# Redesigning a minibinder for a Nostoc sigma-70 protein

The target was an RNA polymerase sigma-70 domain-containing protein from Nostoc.

Target sequence: MCLKFSRLKPVQREVLILRFGLLDNQERSLDQIGEKLNVSRERVRQIQQQAMTALRRQQPSIEQYLTS

Starting binder: DDSPESEKDVLAIIKFGSEIIEELAKEDDEAADEIIEKAFKALLKIAKQKSLEALLYLKEIMKKYPGREGLKEVREEVVKEIEKVRKKVENSQ

The two are predicted to dock like this:
Amino acid sequence: MCLKFSRLKPVQREVLILRFGLLDNQERSLDQIGEKLNVSRERVRQIQQQAMTALRRQQPSIEQYLTS
Amino acid sequence: DDSPESEKDVLAIIKFGSEIIEELAKEDDEAADEIIEKAFKALLKIAKQKSLEALLYLKEIMKKYPGREGLKEVREEVVKEIEKVRKKVENSQ
């Protein structure tokens, strides 16, 4: 269950990957992602926000790396 | 930048990207190596727009992959960006 570590829904993960170009170094606009996923720009923005909220809940110890 | 994302959000994205890279690194596959390089380049774009802390975090992540020749340029660029940000902080005093 490799997706368990992020606790993101598949669409949430895909939006982040596309937004930030995490597999191909090609970040995409919200409009471009909406075209690919056949949803509105506003829906993509909402999905990204939900994904970010989920990531923040799952990463309470990231700040420890900042102090070293 | 013009994004409302906080530094904590950027760090969370970098952590998420590092988890993808870790899964790819389990593959002994030429295509995965290319994707890993692209992923690190993408993470650097995110980190350099936001903070020294994000750049330092990315640097620590890259230490896990010390023998990858394809990452040499990205490592050098991370170091250069850290130095650039430190000089800006120093000059603002």

Every structure and effect on binding here was computed, not measured.

## Round 1: D9R, I35L, A42D and I46W

In the starting binder, the first reference, D9 formed a salt bridge with target R56. Binder I35, A42 and I46 rested against target L23, L22 and F20, respectively.

Computed against the reference, these replacements were strongly negative for binding. No reliable bound structure emerged, but R9 may have repelled target R56, and the larger residues at 42 and 46 may have fitted poorly.

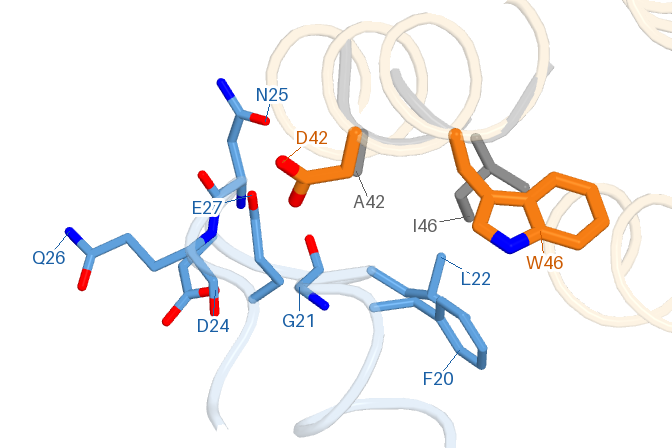
A42D and I46W overlaid on the earlier design's pose near target F20, L22 and N25, with old side chains gray, new ones orange and target residues blue. Throughout, dashed lines are the polar contacts of just the one model drawn; the description keeps to bonds found in a majority of the models.

## Round 2: E19S, E23L, K38F and Y57E

Binder E19 and E23 touched target F5, K38 met target D24 and N25, and Y57 lay against target I62 and Y65.

The variant was dropped, with weaker predicted binding. F38 added target L23 and S19 shifted to target K4, but binder L23 and E57 had no lasting contacts. Losing the tyrosine's aromatic packing plausibly contributed.

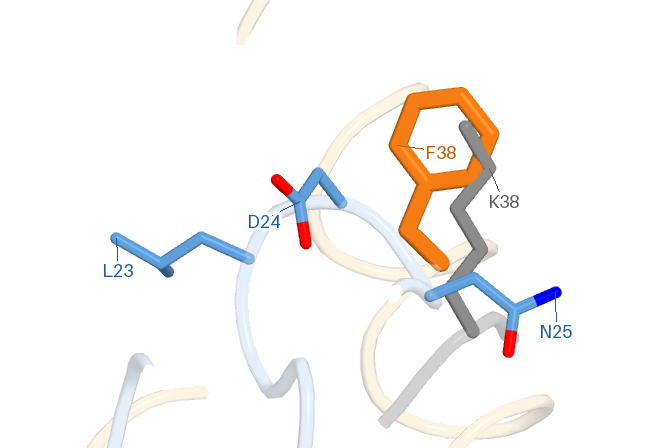
K38F beside target L23, D24 and N25.

## Round 3: K38T, A42F, I46W and Y57K

Binder K38, A42 and I46 lined the target stretch from F20 to N25, while Y57 covered target I62 and Y65.

With these replacements in place, the binder was predicted to fall far below the reference. It could not be placed confidently, so crowding by the new aromatic rings remained only a guess.

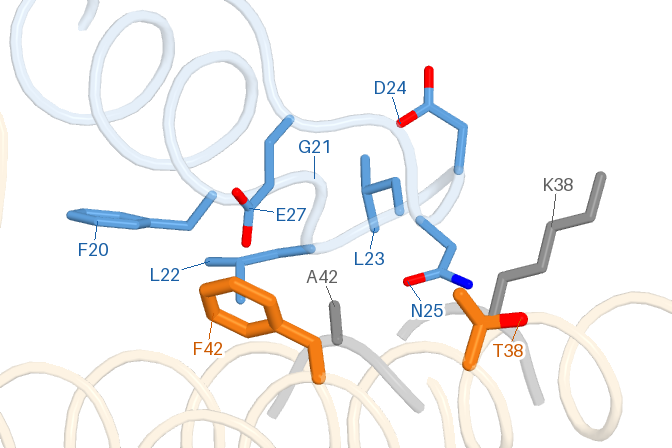
A42F and K38T near target L22, D24 and N25.

## Round 4: L11M, F16P and E53R

Binder F16 nestled among target residues including L8, L16, I17, L22 and L55. Binder L11 and E53 both touched target L66.

The computed effect on binding was strongly negative, with no dependable model of the complex. Proline was the natural suspect, since it removes the aromatic ring and tends to break helices.

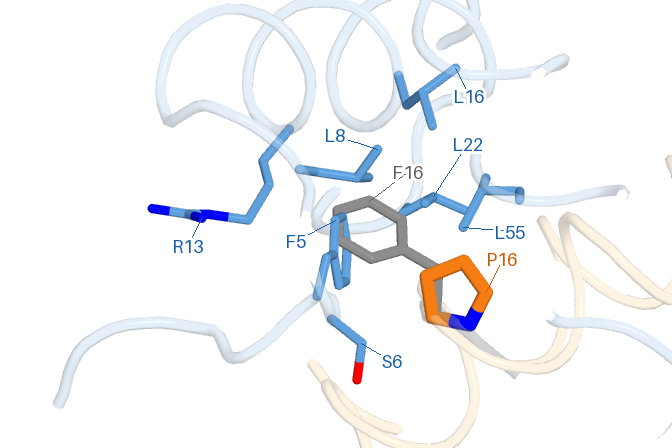
F16P among target L8, L16, L22 and L55.

## Round 5: I35K, A39S and E53G

On the binder's second helix, I35 touched target L23 and A39 grazed target L22. On the third, E53 leaned on target L66.

The variant was a keeper, predicted to bind better, and became the reference. K35 still reached target L23, and S39 hydrogen-bonded to that residue's backbone. G53 left target L66, while binder E7 gained packing there and hydrogen bonds to target T67. Removing E53 may have made room for E7, though no replacement was tested alone.

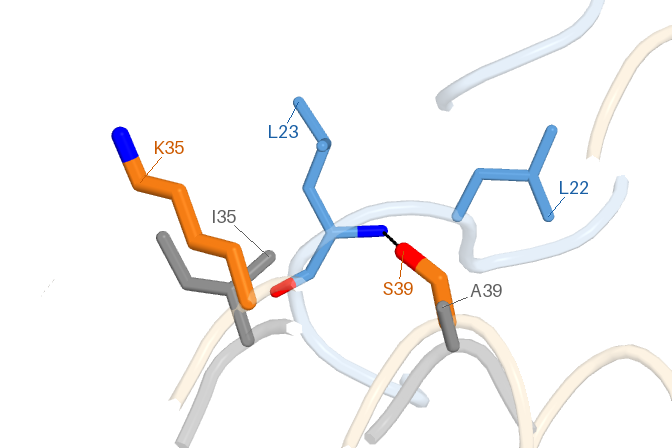
A39S and I35K beside target L22 and L23.

## Round 6: E19R, A42F, K45M and S51Q

Binder A42 sat against target G21, its backbone bonded to target N25. Binder K45 made polar contacts with target N25 and E27, E19 touched target F5, and S51 grazed target T67.

With these changes, the modelled binder appeared to underperform the reference by a wide margin. F42 reached target F20, L22 and E27, but the hydrogen bonds at 42 and 45 vanished, as did the lysine's salt bridge. Extra packing apparently could not compensate.

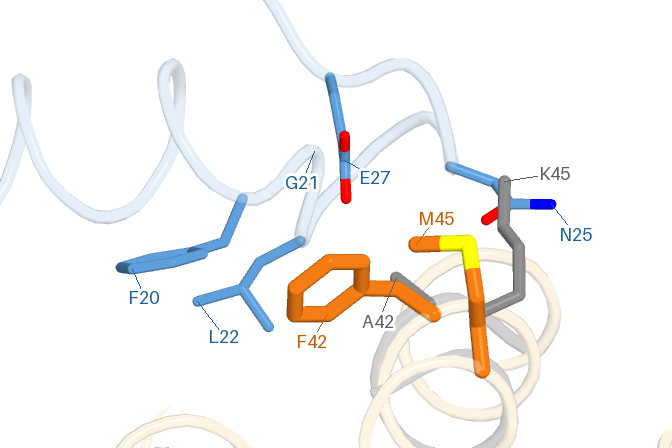
A42F and K45M near target G21, N25 and E27.

## Round 7: L11Y, A42L, S51D and E60L

Binder L11 lay against target I62, Y65 and L66, and A42 against target G21. Binder S51 and E60 only skimmed the target.

Against the reference, this set computed as strongly negative for binding. Y11 retained only target I62, L42 lost the bond to target N25, and binder E7 lost its bonds to target T67. Both enlarged side chains may have disturbed a close fit.

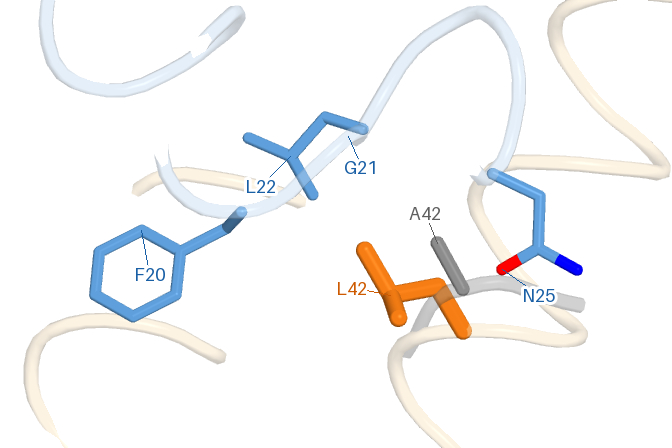
A42L beside target F20, G21, L22 and N25.

## Round 8: E7Q, K15H, K35Q and I46V

Binder E7 hydrogen-bonded to target T67 and S68. Binder K15, K35 and I46 touched target I62, L23 and F20, respectively.

The variant brought no predicted gain or loss, and the reference stood. Q7 kept a bond to the target T67 backbone, H15 met target Q59, and Q35 and V46 loosened their contacts. Charge at position 7 seemed dispensable.

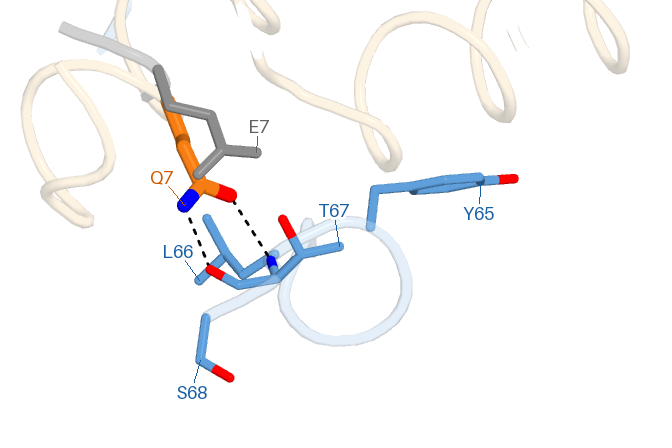
E7Q near target L66, T67 and S68.

## Round 9: L11F, A12I, K41Q and A42D

Binder L11 covered target I62, Y65 and L66, while A12 lightly touched the area around target L55. Binder K41 grazed target N25, to which A42's backbone bonded.

With these replacements, the binder was predicted to trail far behind the reference. F11 kept its partners and I12 packed more extensively, but Q41 lost contact and D42 lost its backbone bond. An aspartate near target D24 and E27 may have been repelled.

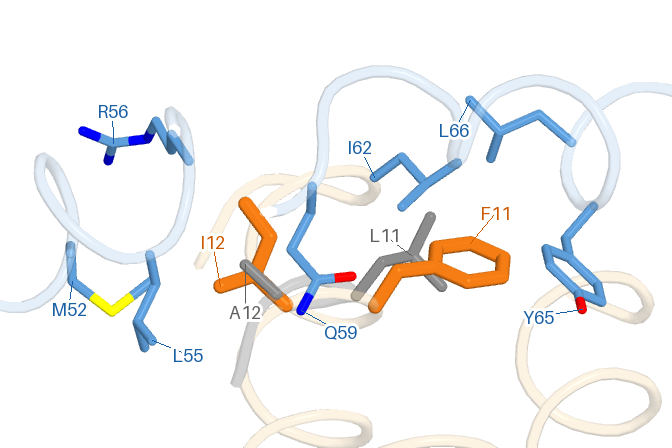
A12I and L11F near target M52, L55, I62 and L66.

## Round 10: E7Y, L11V, I13N and I46V

Binder E7 and L11 held the target's C-terminal region. Binder I13 and I46 shared target F20, with I13 also touching target M52.

The computed result was negative for binding. Y7 lost the hydrogen bonds, V11 reached only target I62, and V46 lost contact. N13 kept its neighbors, but its polar amide probably suited them poorly.

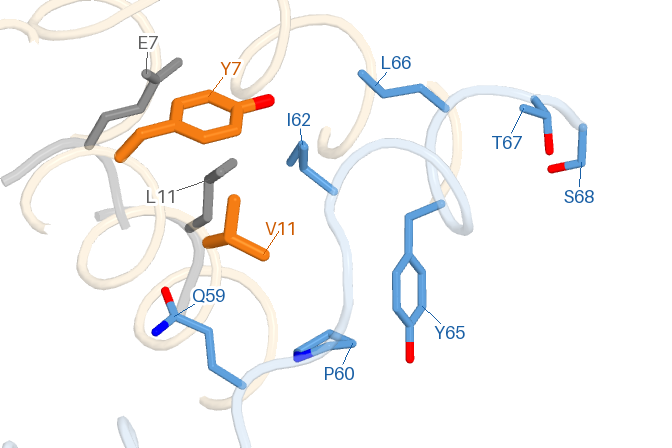
E7Y and L11V near target I62, L66 and T67.

## Round 11: E7Q, I13W, I20T and E60Q

Binder I13 touched target F20 and M52, and I20 touched target F5 and I17. Binder E7 bonded to the target's tail, and E60 grazed target Y65.

The variant was discarded as a weaker predicted binder. Q7 still bonded to target T67, but W13 lost target M52 and T20 shifted to target L22. The isoleucines likely fitted this hydrophobic surface better.

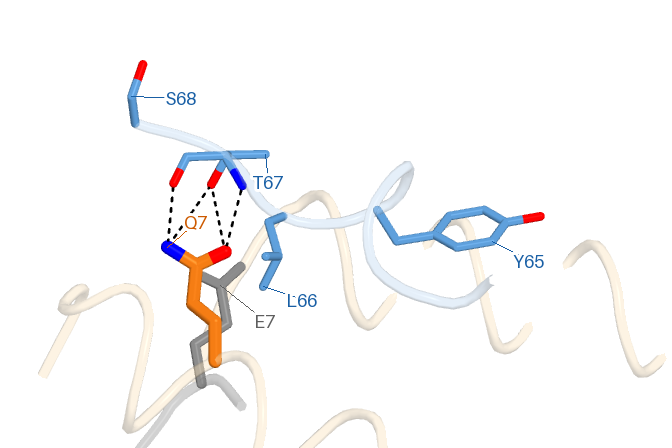
E7Q beside target Y65 through S68.

## Round 12: D2L, L11F, K38N and K87A

Binder D2 formed a salt bridge with target R41, L11 occupied the patch around target I62, and K38 met target D24 and N25. Binder K87 had no stable partner.

With this set in place, the modelled binder appeared to match the reference, which stayed. F11 preserved the packing, and N38 bonded to the target L23 backbone, perhaps offsetting the loss of the salt bridge and of binder E7's bonds to target T67.

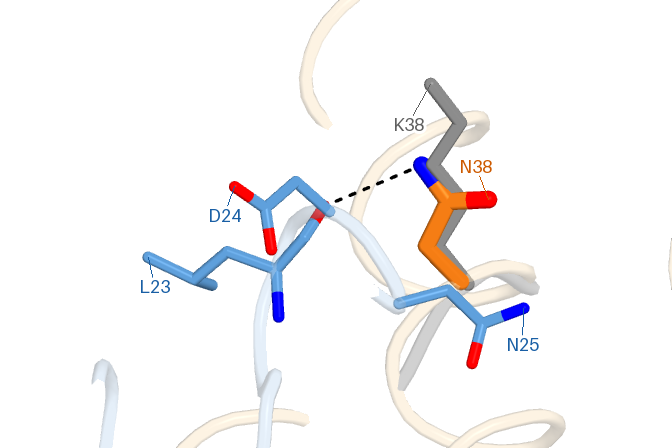
K38N beside target L23, D24 and N25.

## Round 13: E7A, F16Y, A42T and K45H

Binder F16 filled the target's hydrophobic pocket, E7 bonded to its tail, and A42 and K45 bonded to target N25.

Computed binding was far weaker than the reference's. Y16 lost target F5, R13 and I17, while A7 and H45 gave up their polar contacts. T42 bonded to target G21 and N25, apparently too little to compensate. Burying tyrosine's hydroxyl may also have been costly.

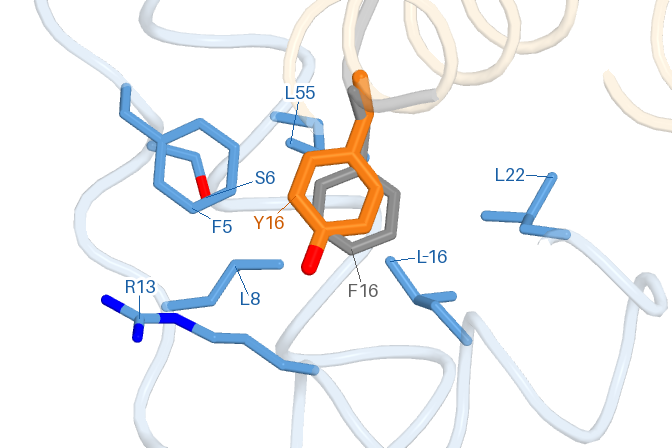
F16Y among target F5, L8, R13 and L55.

## Round 14: E7M, I20R and L24D

Binder E7 bonded to target T67 and S68, I20 rested on target F5 and I17, and L24 brushed target L23.

This variant was dropped for worse predicted binding. M7 kept only target L66, and R20 and D24 made just glancing contacts. The new charges were probably mismatched with their nonpolar neighbors.

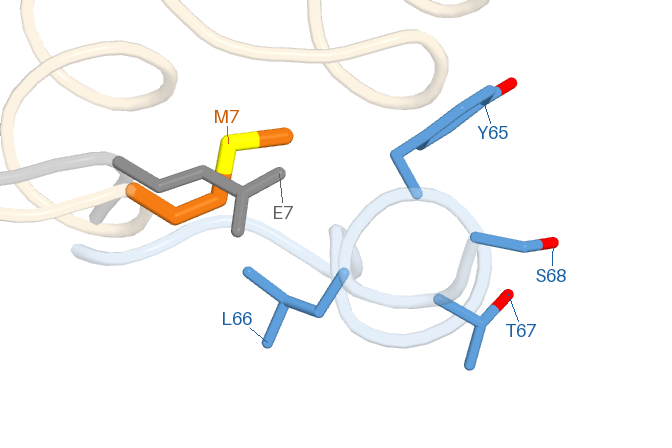
E7M near target L66, T67 and S68.

## Round 15: D1S, L11F and S39A

Binder D1 had no lasting contact, L11 touched target I62, Y65 and L66, and S39 bonded to the target L23 backbone.

With these changes, the binder was predicted to equal the reference and was not adopted. F11 kept leucine's partners while A39 lost the hydrogen bond, suggesting that bond was not essential.

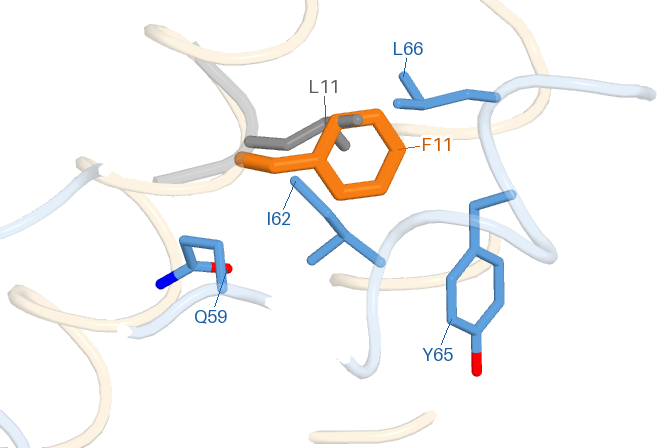
L11F against target I62, Y65 and L66.

## Round 16: E5L, I13V, F16D and K35R

Binder F16 sat in its pocket and I13 on target F20 and M52. Binder E5 grazed target Q48, and K35 touched target L23.

The computed comparison was negative for binding. L5 gained target F20, V13 kept its partners and R35 loosened. D16 traded all its packing for a salt bridge with target R13, probably a poor exchange in such an oily site.

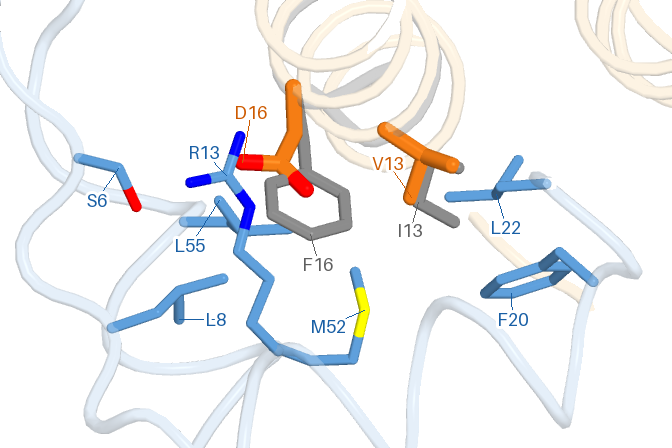
F16D and I13V near target R13, F20, M52 and L55.

## Round 17: D1S, D2L, K8R and V85A

Binder K8 leaned on target L66, and D2 paired with target R41. Binder D1 and V85 had no steady partners.

The variant was kept as the new reference, with better predicted binding. R8 retained target L66 and added a salt bridge to target E63, while S1 and L2 only brushed target S68. The new bridge was a plausible cause, as D1S and D2L had each appeared in neutral rounds, but K8R was never isolated.

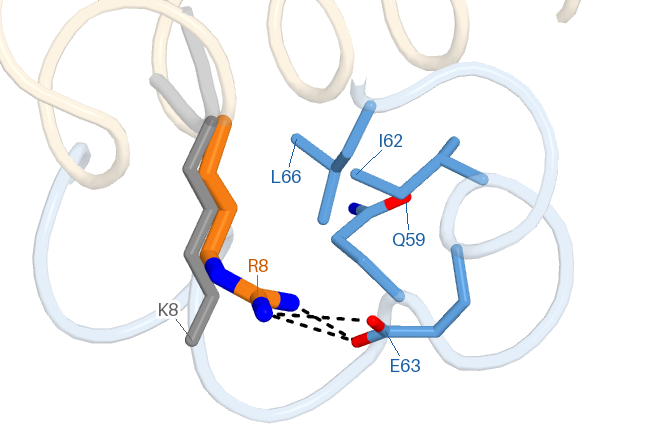
K8R near target E63 and L66.

## Round 18: K38N, S39A and I46V

Binder K38 touched target D24 and N25, S39 now bonded to the target L22 backbone, and I46 met target F20.

With these replacements, the modelled binder appeared level with the reference, which was retained. V46 still reached target F20, and N38's new bond to the target L23 backbone may have balanced the one lost at 39.

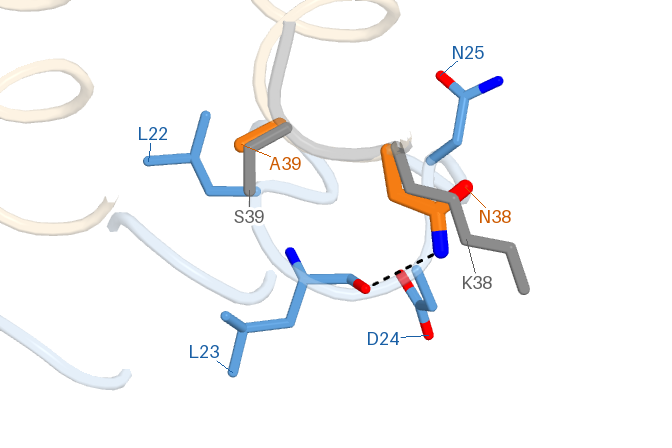
K38N and S39A beside target L22 through N25.

## The final design

The best design came from round 17: SLSPESERDVLAIIKFGSEIIEELAKEDDEAADEKIEKSFKALLKIAKQKSLGALLYLKEIMKKYPGREGLKEVREEVVKEIEKARKKVENSQ

It carried I35K, A39S and E53G, followed by D1S, D2L, K8R and V85A. Its interface was confidently modelled, and its predicted binding was far better than the starting binder's.

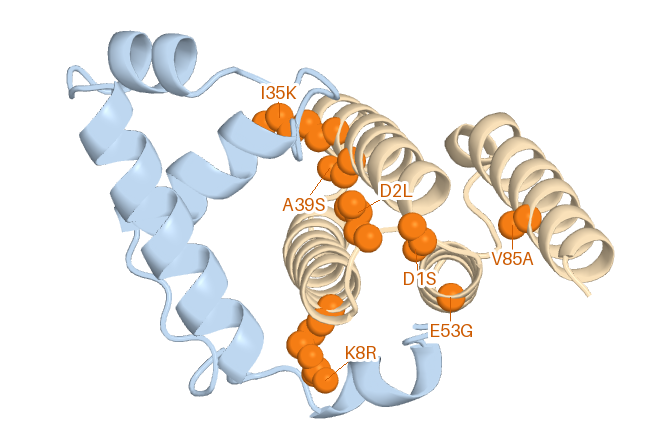
The final complex, with the target pale blue, the binder pale orange and side chains that differ from the start as orange spheres.

## What this target wants from a binder

Replacements always came in groups, so these preferences are inferences. The predictions favored a hydrophobic face on the binder's first helix: phenylalanine at 16 for the pocket around target L16 and L55, isoleucines at 13 and 20, and leucine or phenylalanine at 11. Binder Y57 added packing against target I62 and Y65, and isoleucine or valine at 46 suited target F20.

Around that core, the favored design paired binder R8 with target E63, D9 with target R56, and K45 with target N25. Binder positions 7, 35, 38 and 39 tolerated some variation.

The predictions argued against proline at 16, polar or charged residues on the hydrophobic face, and tryptophan at 13 or 46. They most consistently favored a small alanine at 42, beside the target's G21 to N25 loop: every variant with something larger there was predicted to bind far worse.